The target is a putative pterin-4-alpha-carbinolamine dehydratase from Prochlorococcus marinus: MEPYLLRDEELKELVVKIPGWEIKSEQIQREFSFANFIEAFSFMTKVALICEKYNHHPNWENIYSKVIISLNTHDLGGITNLDQTLASEINKIFDQ

The starting binder is a nanobody of 125 residues: EVQLVESGGGLVEAGGSLRLSCVASGLISTLEIMAWFRQVPGQEREFVSHIRVDDDKTYYADSVKGRFTISRDNAKNAMYLQMNELKPDDTAVYYCAAVLKLDSRGRYRDYKAFWGQGTQVTVSS

Here is the predicted structure of the unmutated complex.
Amino acid sequence: MEPYLLRDEELKELVVKIPGWEIKSEQIQREFSFANFIEAFSFMTKVALICEKYNHHPNWENIYSKVIISLNTHDLGGITNLDQTLASEINKIFDQ
Amino acid sequence: EVQLVESGGGLVEAGGSLRLSCVASGLISTLEIMAWFRQVPGQEREFVSHIRVDDDKTYYADSVKGRFTISRDNAKNAMYLQMNELKPDDTAVYYCAAVLKLDSRGRYRDYKAFWGQGTQVTVSS
């Protein structure tokens, strides 16, 4: 997949196309909450596999039962179709 | 905080019509887009239509073009979906969504979507 920067109209559409993600500080970001740490870590492990598939890795934070995932494409200086695609895949993992 | 309340769903025979309403309330001064999505259990949420707040330009999924009309009443912060020539395939939970520009000083492209609880539309054959 060849990454390209999303235009402003595409950014507005992004937040409805991939539920739960918001655009904040030139990144797309979502917080995920779980019942406990083991559920949160299991989720992170599944996400890591998809990130390796796309060769695209988030900035993320885990505090006990919460995981915050932030994505952008640093080399292009913004939010890309690759970020949107990866966020959509992460949602599919969460919704399982 | 923003709240969206849908109404107008129900049971209708194929070929019939329904009009959905969505009223937005709360801190909505930065509203950019209002949209309709629908979802059948076990499937992903599907785009139906949206309207841009600044110029009222409208967009439709191919499956509903010519049959559905989105409109907005700016004074009431309300959005409507007129659904005509309804088909059994239109059966779904219909969700209202609103996209707001976040009040982040120095950040003009911060966006967040808010969703209603959904209203059921059932089209019998």

The site combines a helical face of the target (Asp8, Glu9, Leu11, Lys12, Glu13, Val15, Val16), a strand (Glu22, Ile23, Lys24) and the loop residues Leu6, Ser25 and Glu26. The nanobody's CDR1 and CDR2 meet the helix, CDR3 spans helix and strand, and framework residues Phe37 and Trp115 rest on the target's Val16. Numbering runs sequentially along each chain and follows no antibody scheme. Every structure and every effect on binding here comes from computation, not experiment. Each trial mutates the binder, starting from the running best, and is compared with it.

Trial 1 is Arg52→Phe in CDR2, and the result is expected to be a stronger binder. The arginine forms a salt bridge with the target's Glu9, whereas the phenylalanine lies against both Glu9 and Glu13. The binder's Ile33 now reaches Glu13 too, His50 hydrogen-bonds to it, and Val99 touches Val16, although Lys112 loses its salt bridge to Glu22. Glutamates have nonpolar stems, and covering them with a ring may be worth more than an exposed charge pair. Phe52 is carried forward.

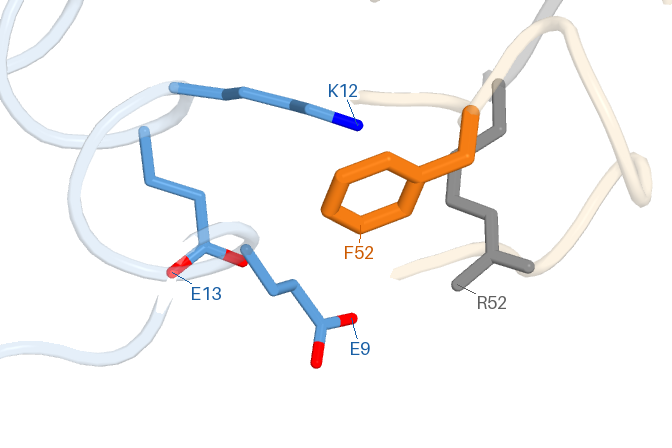
Arg52→Phe beside Glu9, Lys12 and Glu13, with the old side chain in gray, the new one in orange and the target's residues in blue. Throughout, dashed lines are the polar contacts of just the one model drawn; only those that persist from model to model count as bonds in the text.

Trial 2, Arg109→Lys in CDR3, gives what is expected to be a weaker binder. The arginine lies against the target's Leu11 and pairs with Glu26. The lysine gives up both and turns to Asp8, where it forms a different salt bridge. Positive charge alone is apparently not enough, and arginine's longer reach and flat tip may matter. Arg109 stays.

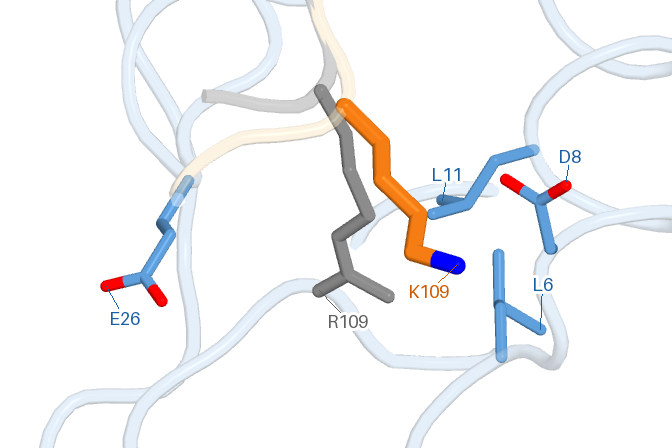
Arg109→Lys with the target's Leu6, Asp8, Leu11 and Glu26.

Trial 3 combines Lys57→Asn/Ala113→Phe, and a much weaker binder is expected. Lys57 in CDR2 only grazes the target's Glu9, while Ala113 in CDR3 sits against Val15 and Val16. The variant has no reliably modelled pose, so its contacts are unknown. A ring could crowd the space that suits a methyl group, but the two mutations cannot be judged separately. Neither is kept.

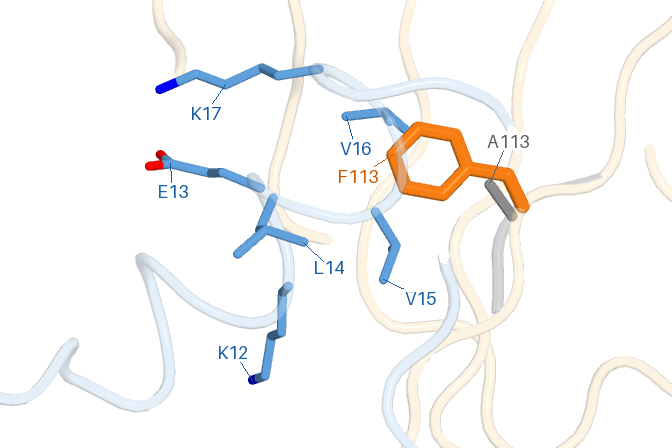
Ala113→Phe, laid onto the earlier design's pose, near the target's helix from Lys12 to Lys17.

In trial 4, Val99→His/Tyr111→Arg is expected to make a far weaker binder. Both positions are in CDR3. Val99 touches the target's Lys12, Val15 and Val16. Tyr111 lies among Asp8, Leu11, Lys12, Val15 and Ile23, hydrogen-bonds to Asp8, and makes a backbone-to-backbone hydrogen bond with Ile23. No dependable pose emerges for the variant, plausibly because polar or charged groups suit this largely hydrophobic patch poorly. The running best stands.

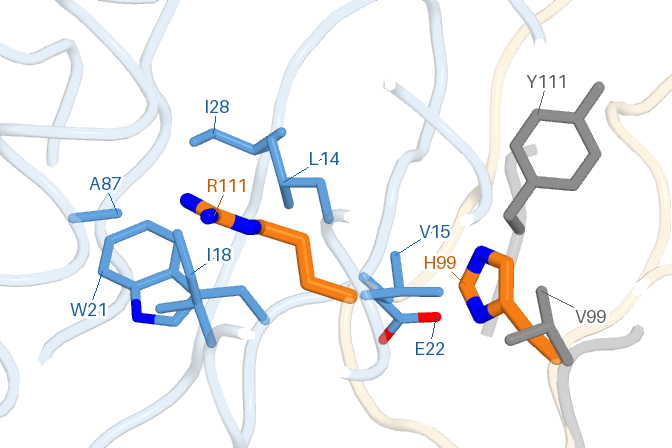
Val99→His/Tyr111→Arg, laid onto the earlier design's pose, with target residues including Leu14, Val15, Ile18, Trp21 and Glu22.

Trial 5 makes Ile33→Val/Phe52→Arg, for a design expected to be a much weaker binder. Arg52 recovers its salt bridge with the target's Glu9 but leaves Glu13. The shorter Val33 in CDR1 keeps Lys12 and also loses Glu13, while the His50 hydrogen bond and Val99's contact with Val16 disappear. This largely undoes the gains of trial 1, and the valine may add a cost of its own. Both mutations are discarded.

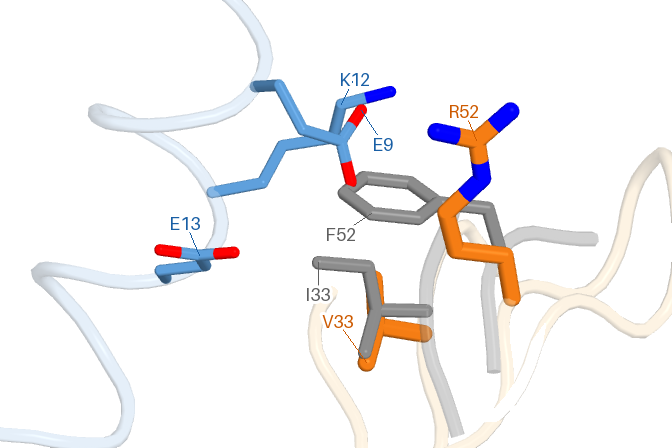
Ile33→Val/Phe52→Arg opposite the target's Glu9, Lys12 and Glu13.

With Glu32→Asp/Arg109→Asp, trial 6 is expected to yield a far weaker binder. Glu32 in CDR1 lies along the target's Lys12 and forms a salt bridge with it, and aspartate offers the same charge with less reach. At position 109, the charge facing Glu26 is reversed. Repulsion is a reasonable suspicion, though the variant cannot be placed with confidence. The pair is dropped.

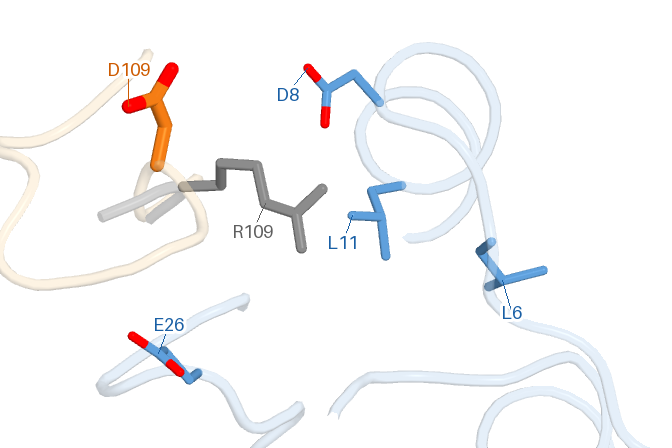
Arg109→Asp with the target's Leu6, Asp8, Leu11 and Glu26.

Trial 7 introduces Val99→Pro/Asp110→His in CDR3, and the expectation is a much weaker binder. Asp110 rests on the target's Ile23 and Lys24 and hydrogen-bonds to the backbone of Ser25. A bulkier histidine might not preserve that bond, and proline could distort the loop where Val99 meets the helix. With no trustworthy pose, either explanation remains open. The running best is unchanged.

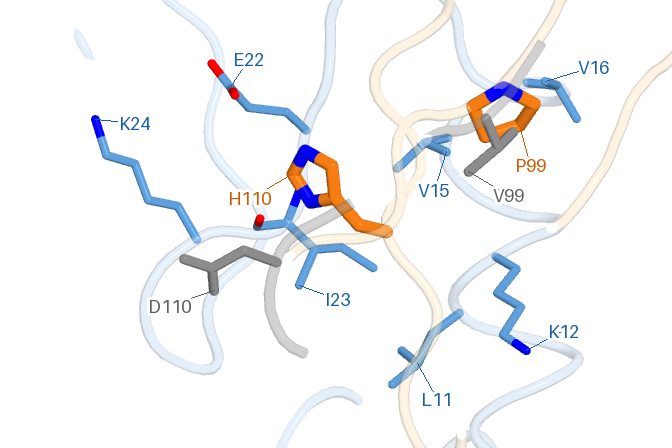
Val99→Pro/Asp110→His, laid onto the earlier design's pose, with target residues including Lys12, Val15, Val16, Ile23 and Lys24.

Trial 8 tests Glu32→Met/Arg109→Val, which is expected to be a far weaker binder. Neither replacement can form a salt bridge, so the pairings with the target's Lys12 and Glu26 are removed together. The modelled complex becomes uncertain, suggesting that nonpolar surface does not make up for the charge at one or both positions. Glu32 and Arg109 remain.

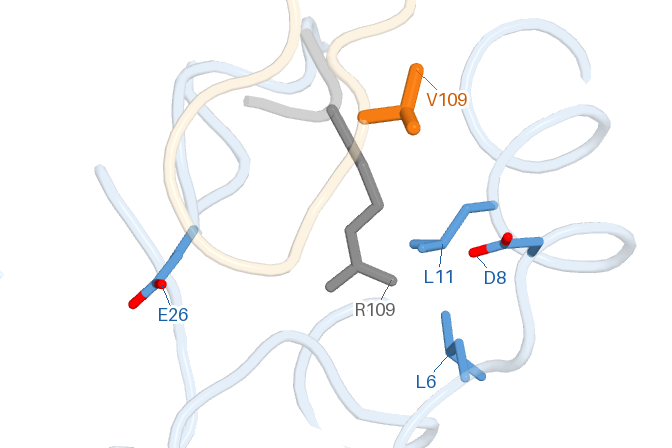
Arg109→Val near the target's Leu6, Asp8, Leu11 and Glu26.

In trial 9, Asp55→Thr/Tyr108→Lys produces a design expected to be a stronger binder. Position 55 in CDR2 has no steady contact with the target before or after. Tyr108 in CDR3 just brushes Glu26, and the lysine finds no lasting partner. The contacts therefore do not explain the gain. Both mutations make the binder more positive, which might suit an acidic site, but that is conjecture. Both join the running best.

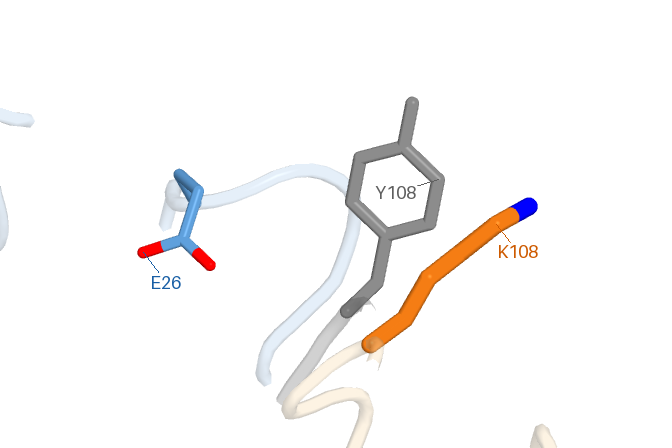
Tyr108→Lys with the target's Glu26.

Trial 10 is Val99→Leu alone, and it is expected to be a much weaker binder. In the running best, the valine fits against the target's Val15 and Val16. Leucine is also hydrophobic, but it is longer and branches farther from the backbone, and with it no convincing pose is found. Shape seems to matter here, consistent with the earlier variants carrying histidine or proline. Val99 is retained.

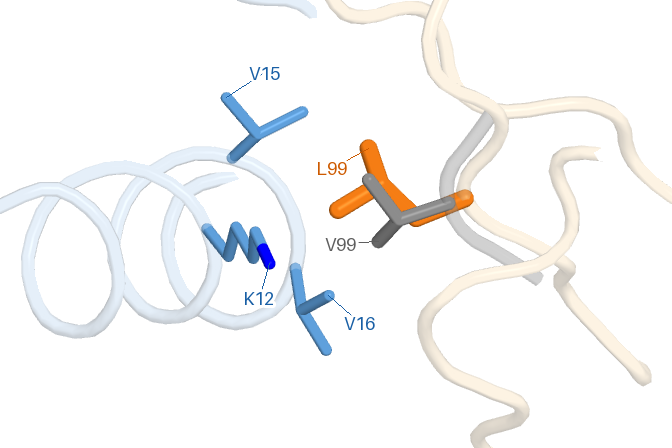
Val99→Leu facing the target's Lys12, Val15 and Val16.

Trial 11 pairs His50→Arg/Lys112→Tyr, and a far weaker binder is the expected result. His50 in CDR2 touches and hydrogen-bonds to the target's Glu13, while Lys112 in CDR3 lies against Glu22. Arginine could pair with a glutamate in principle but may be too long here, and tyrosine removes a positive charge beside an acid. The variant's pose is too uncertain to tell which matters, and neither mutation is adopted.

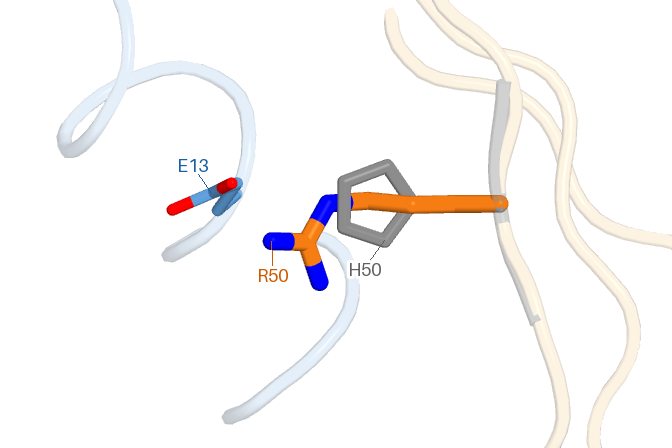
His50→Arg, laid onto the earlier design's pose, with the target's Glu13.

For trial 12, the mutations are Phe52→Leu/Lys57→Pro, and the design is expected to be a much weaker binder. Leu52 only skims the target's Glu9 and misses Glu13. Ile33 loses Glu13 as well, and His50 loses its hydrogen bond. Renewed contacts from Asp110 to Ile23 and from Lys112's charge to Glu22 do not compensate. Leucine may cover too little of the helix, although Pro57, which has no steady target contact, could also disturb CDR2. Both are set aside.

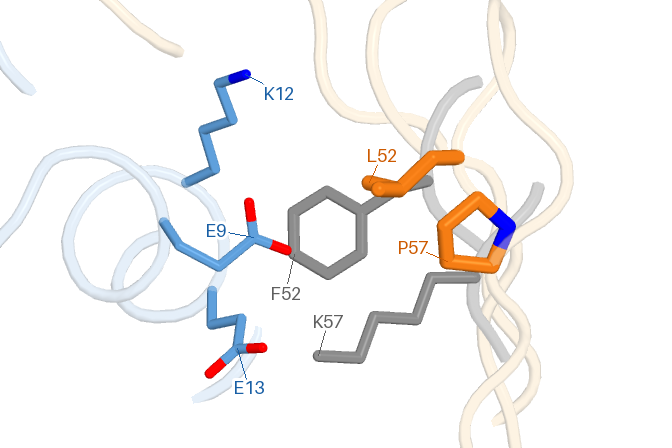
Phe52→Leu/Lys57→Pro with the target's Glu9, Lys12 and Glu13.

Trial 13, Glu32→Asp/Asp110→Val, is expected to give a far weaker binder. The acid that reaches the target's Lys12 is shortened, and the one that rests on Lys24 is replaced. Valine's side chain cannot hydrogen-bond to the backbone of Ser25. Either change could be costly, and there is no reliable pose to distinguish them. The running best carries on.

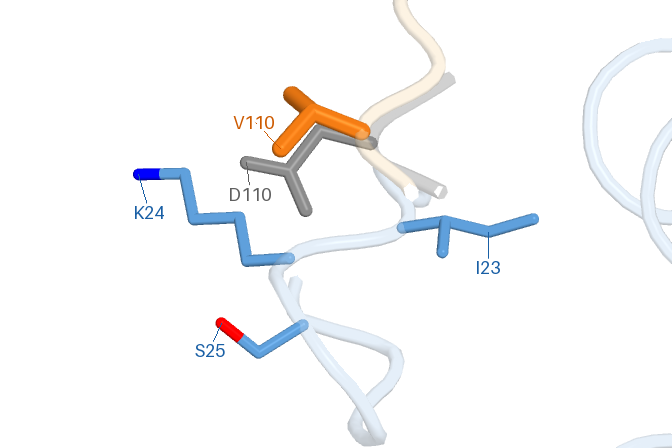
Asp110→Val beside the target's Ile23, Lys24 and Ser25.

Trial 14 brings Glu32→Asp/Arg109→Asn, and a much weaker binder is expected. Asparagine is short and neutral, so it is unlikely to replace arginine against the target's Leu11 and Glu26. The variant's placement is again uncertain. Asp32 has appeared only alongside other mutations, so its own effect is unknown. Neither change is kept.

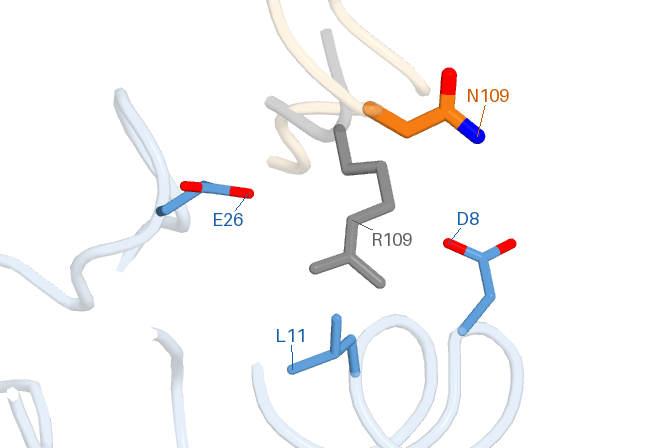
Arg109→Asn with the target's Asp8, Leu11 and Glu26.

In trial 15, Phe52→Asn alone is expected to make a far weaker binder. The small polar side chain scarcely reaches the target's Glu9 and leaves Glu13. As with Arg52 and Leu52, Ile33's contact with Glu13 and the His50 hydrogen bond both vanish, though Asp110 regains Ile23. This isolated change suggests that the phenyl ring both covers the helix and helps seat its neighbours. Phe52 stays.

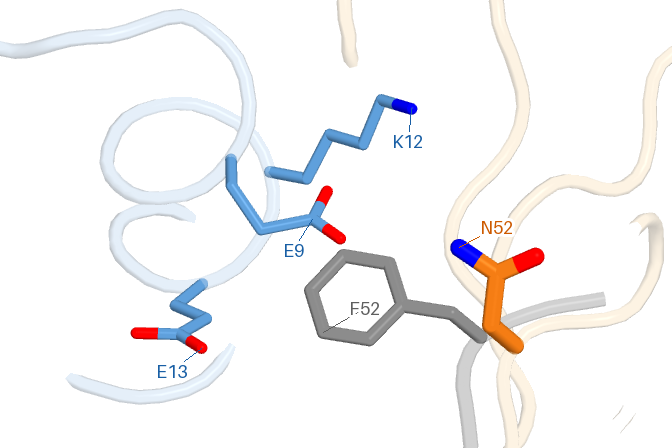
Phe52→Asn opposite the target's Glu9, Lys12 and Glu13.

Trial 16 makes Ser29→Glu/Ile33→Leu in CDR1, and the design is expected to be a stronger binder. Neither serine nor glutamate at position 29 contacts the target steadily. Leu33 touches Lys12 and Glu13 just as isoleucine does, and Phe52 now extends its contact to Lys12. The cluster may fit the helix more snugly, but neither mutation can be credited alone. Both are carried forward.

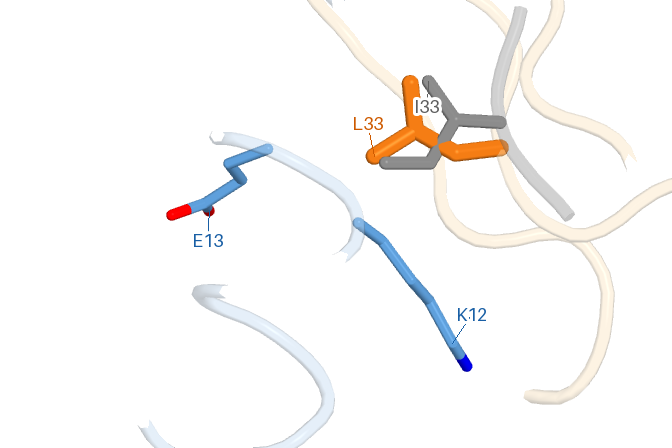
Ile33→Leu against the target's Lys12 and Glu13.

Trial 17 is Tyr111→His, and the expectation is a much weaker binder. The tyrosine hydrogen-bonds to the target's Asp8 while lying against Leu11, Lys12, Val15 and Ile23. Histidine is aromatic too, but smaller and more polar, and the variant has no dependable pose. In line with the Arg111 variant, this position seems to need a large, mostly nonpolar ring. Tyr111 is retained.

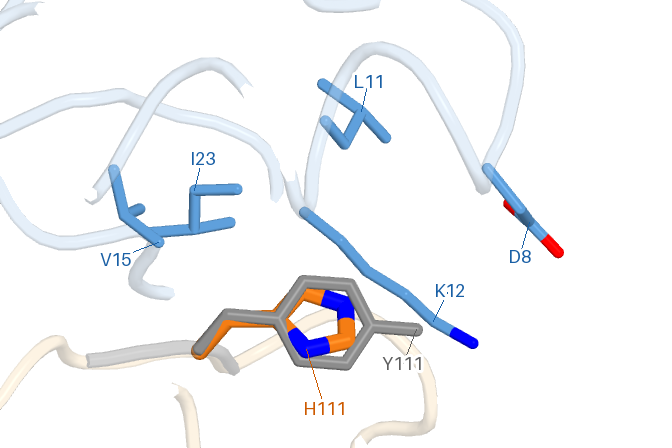
Tyr111→His among the target's Asp8, Leu11, Lys12, Val15 and Ile23.

Trial 18 combines Phe52→Tyr/Ala97→Tyr, which is expected to be a far weaker binder. Ala97 in CDR3 hardly touches the target's Val16, whereas Tyr97 lies against Val15 and Pro19 and hydrogen-bonds to the backbone of Val15. The pose shifts, bringing the binder's Leu33 to Val16, Phe37 to Pro19 and Glu44 to Asp95. Meanwhile Tyr52 loses Glu9 and only grazes Lys12 and Glu13, Leu33 leaves Lys12, and His50 leaves Glu13. The bulk at 97 may pry the binder out of place, though the hydroxyl at 52 could contribute. Neither is adopted.

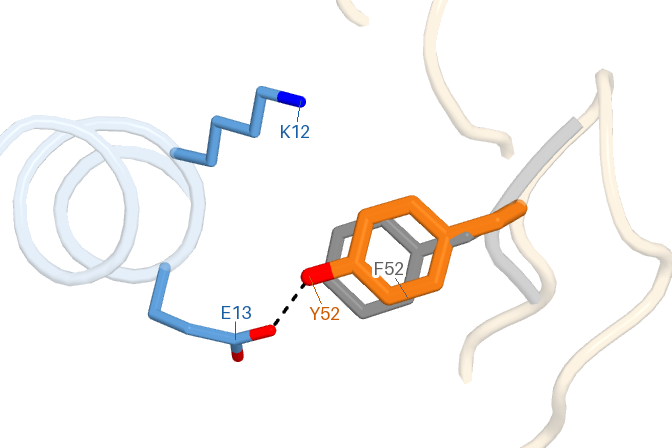
Phe52→Tyr, with the old binder laid onto the new pose, near the target's Lys12 and Glu13.

The best design overall comes from trial 16 and carries Ser29→Glu/Ile33→Leu/Arg52→Phe/Asp55→Thr/Tyr108→Lys. It is expected to be a much stronger binder than the starting nanobody, and its interface is modelled with confidence.

Its sequence is: EVQLVESGGGLVEAGGSLRLSCVASGLIETLELMAWFRQVPGQEREFVSHIFVDTDKTYYADSVKGRFTISRDNAKNAMYLQMNELKPDDTAVYYCAAVLKLDSRGRKRDYKAFWGQGTQVTVSS

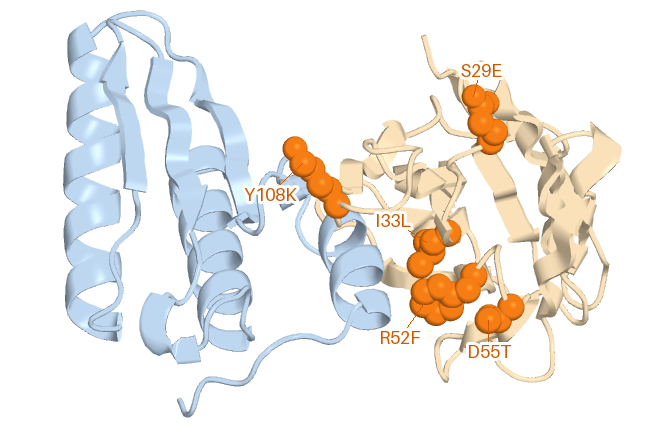
The final complex, with the target in pale blue, the binder in pale orange and the side chains that differ from the start as orange spheres.

The predictions favor a binder that covers this target's helix with closely fitting nonpolar side chains. The clearest single-mutation evidence supports phenylalanine at 52 over the target's Glu9, Lys12 and Glu13, valine at 99 against Val15, and tyrosine at 111 between helix and strand. In the best design, Leu33 and His50 complete the cluster around Glu13, a small Ala113 sits on Val15, and Phe37 and Trp115 cover Val16.

Around this core, the predictions favor polar partners of suitable reach, most clearly arginine at 109 for the target's Leu11 and Glu26. The best design also pairs Glu32 with Lys12, Asp110 with the backbone of Ser25, and Lys57 with Glu9, although those binder positions were changed only in combination. Glu29, Thr55 and Lys108 accompany predicted gains without steady contacts, so their roles remain unclear.

The predictions argue against replacing the rings at 52 and 111 with smaller or charged side chains and, less certainly, against adding bulk at 97 or 113. They also warn against assuming that similar residues are interchangeable: leucine for Val99 and lysine for Arg109 both preserve the general chemistry, yet each is expected to give a weaker binder.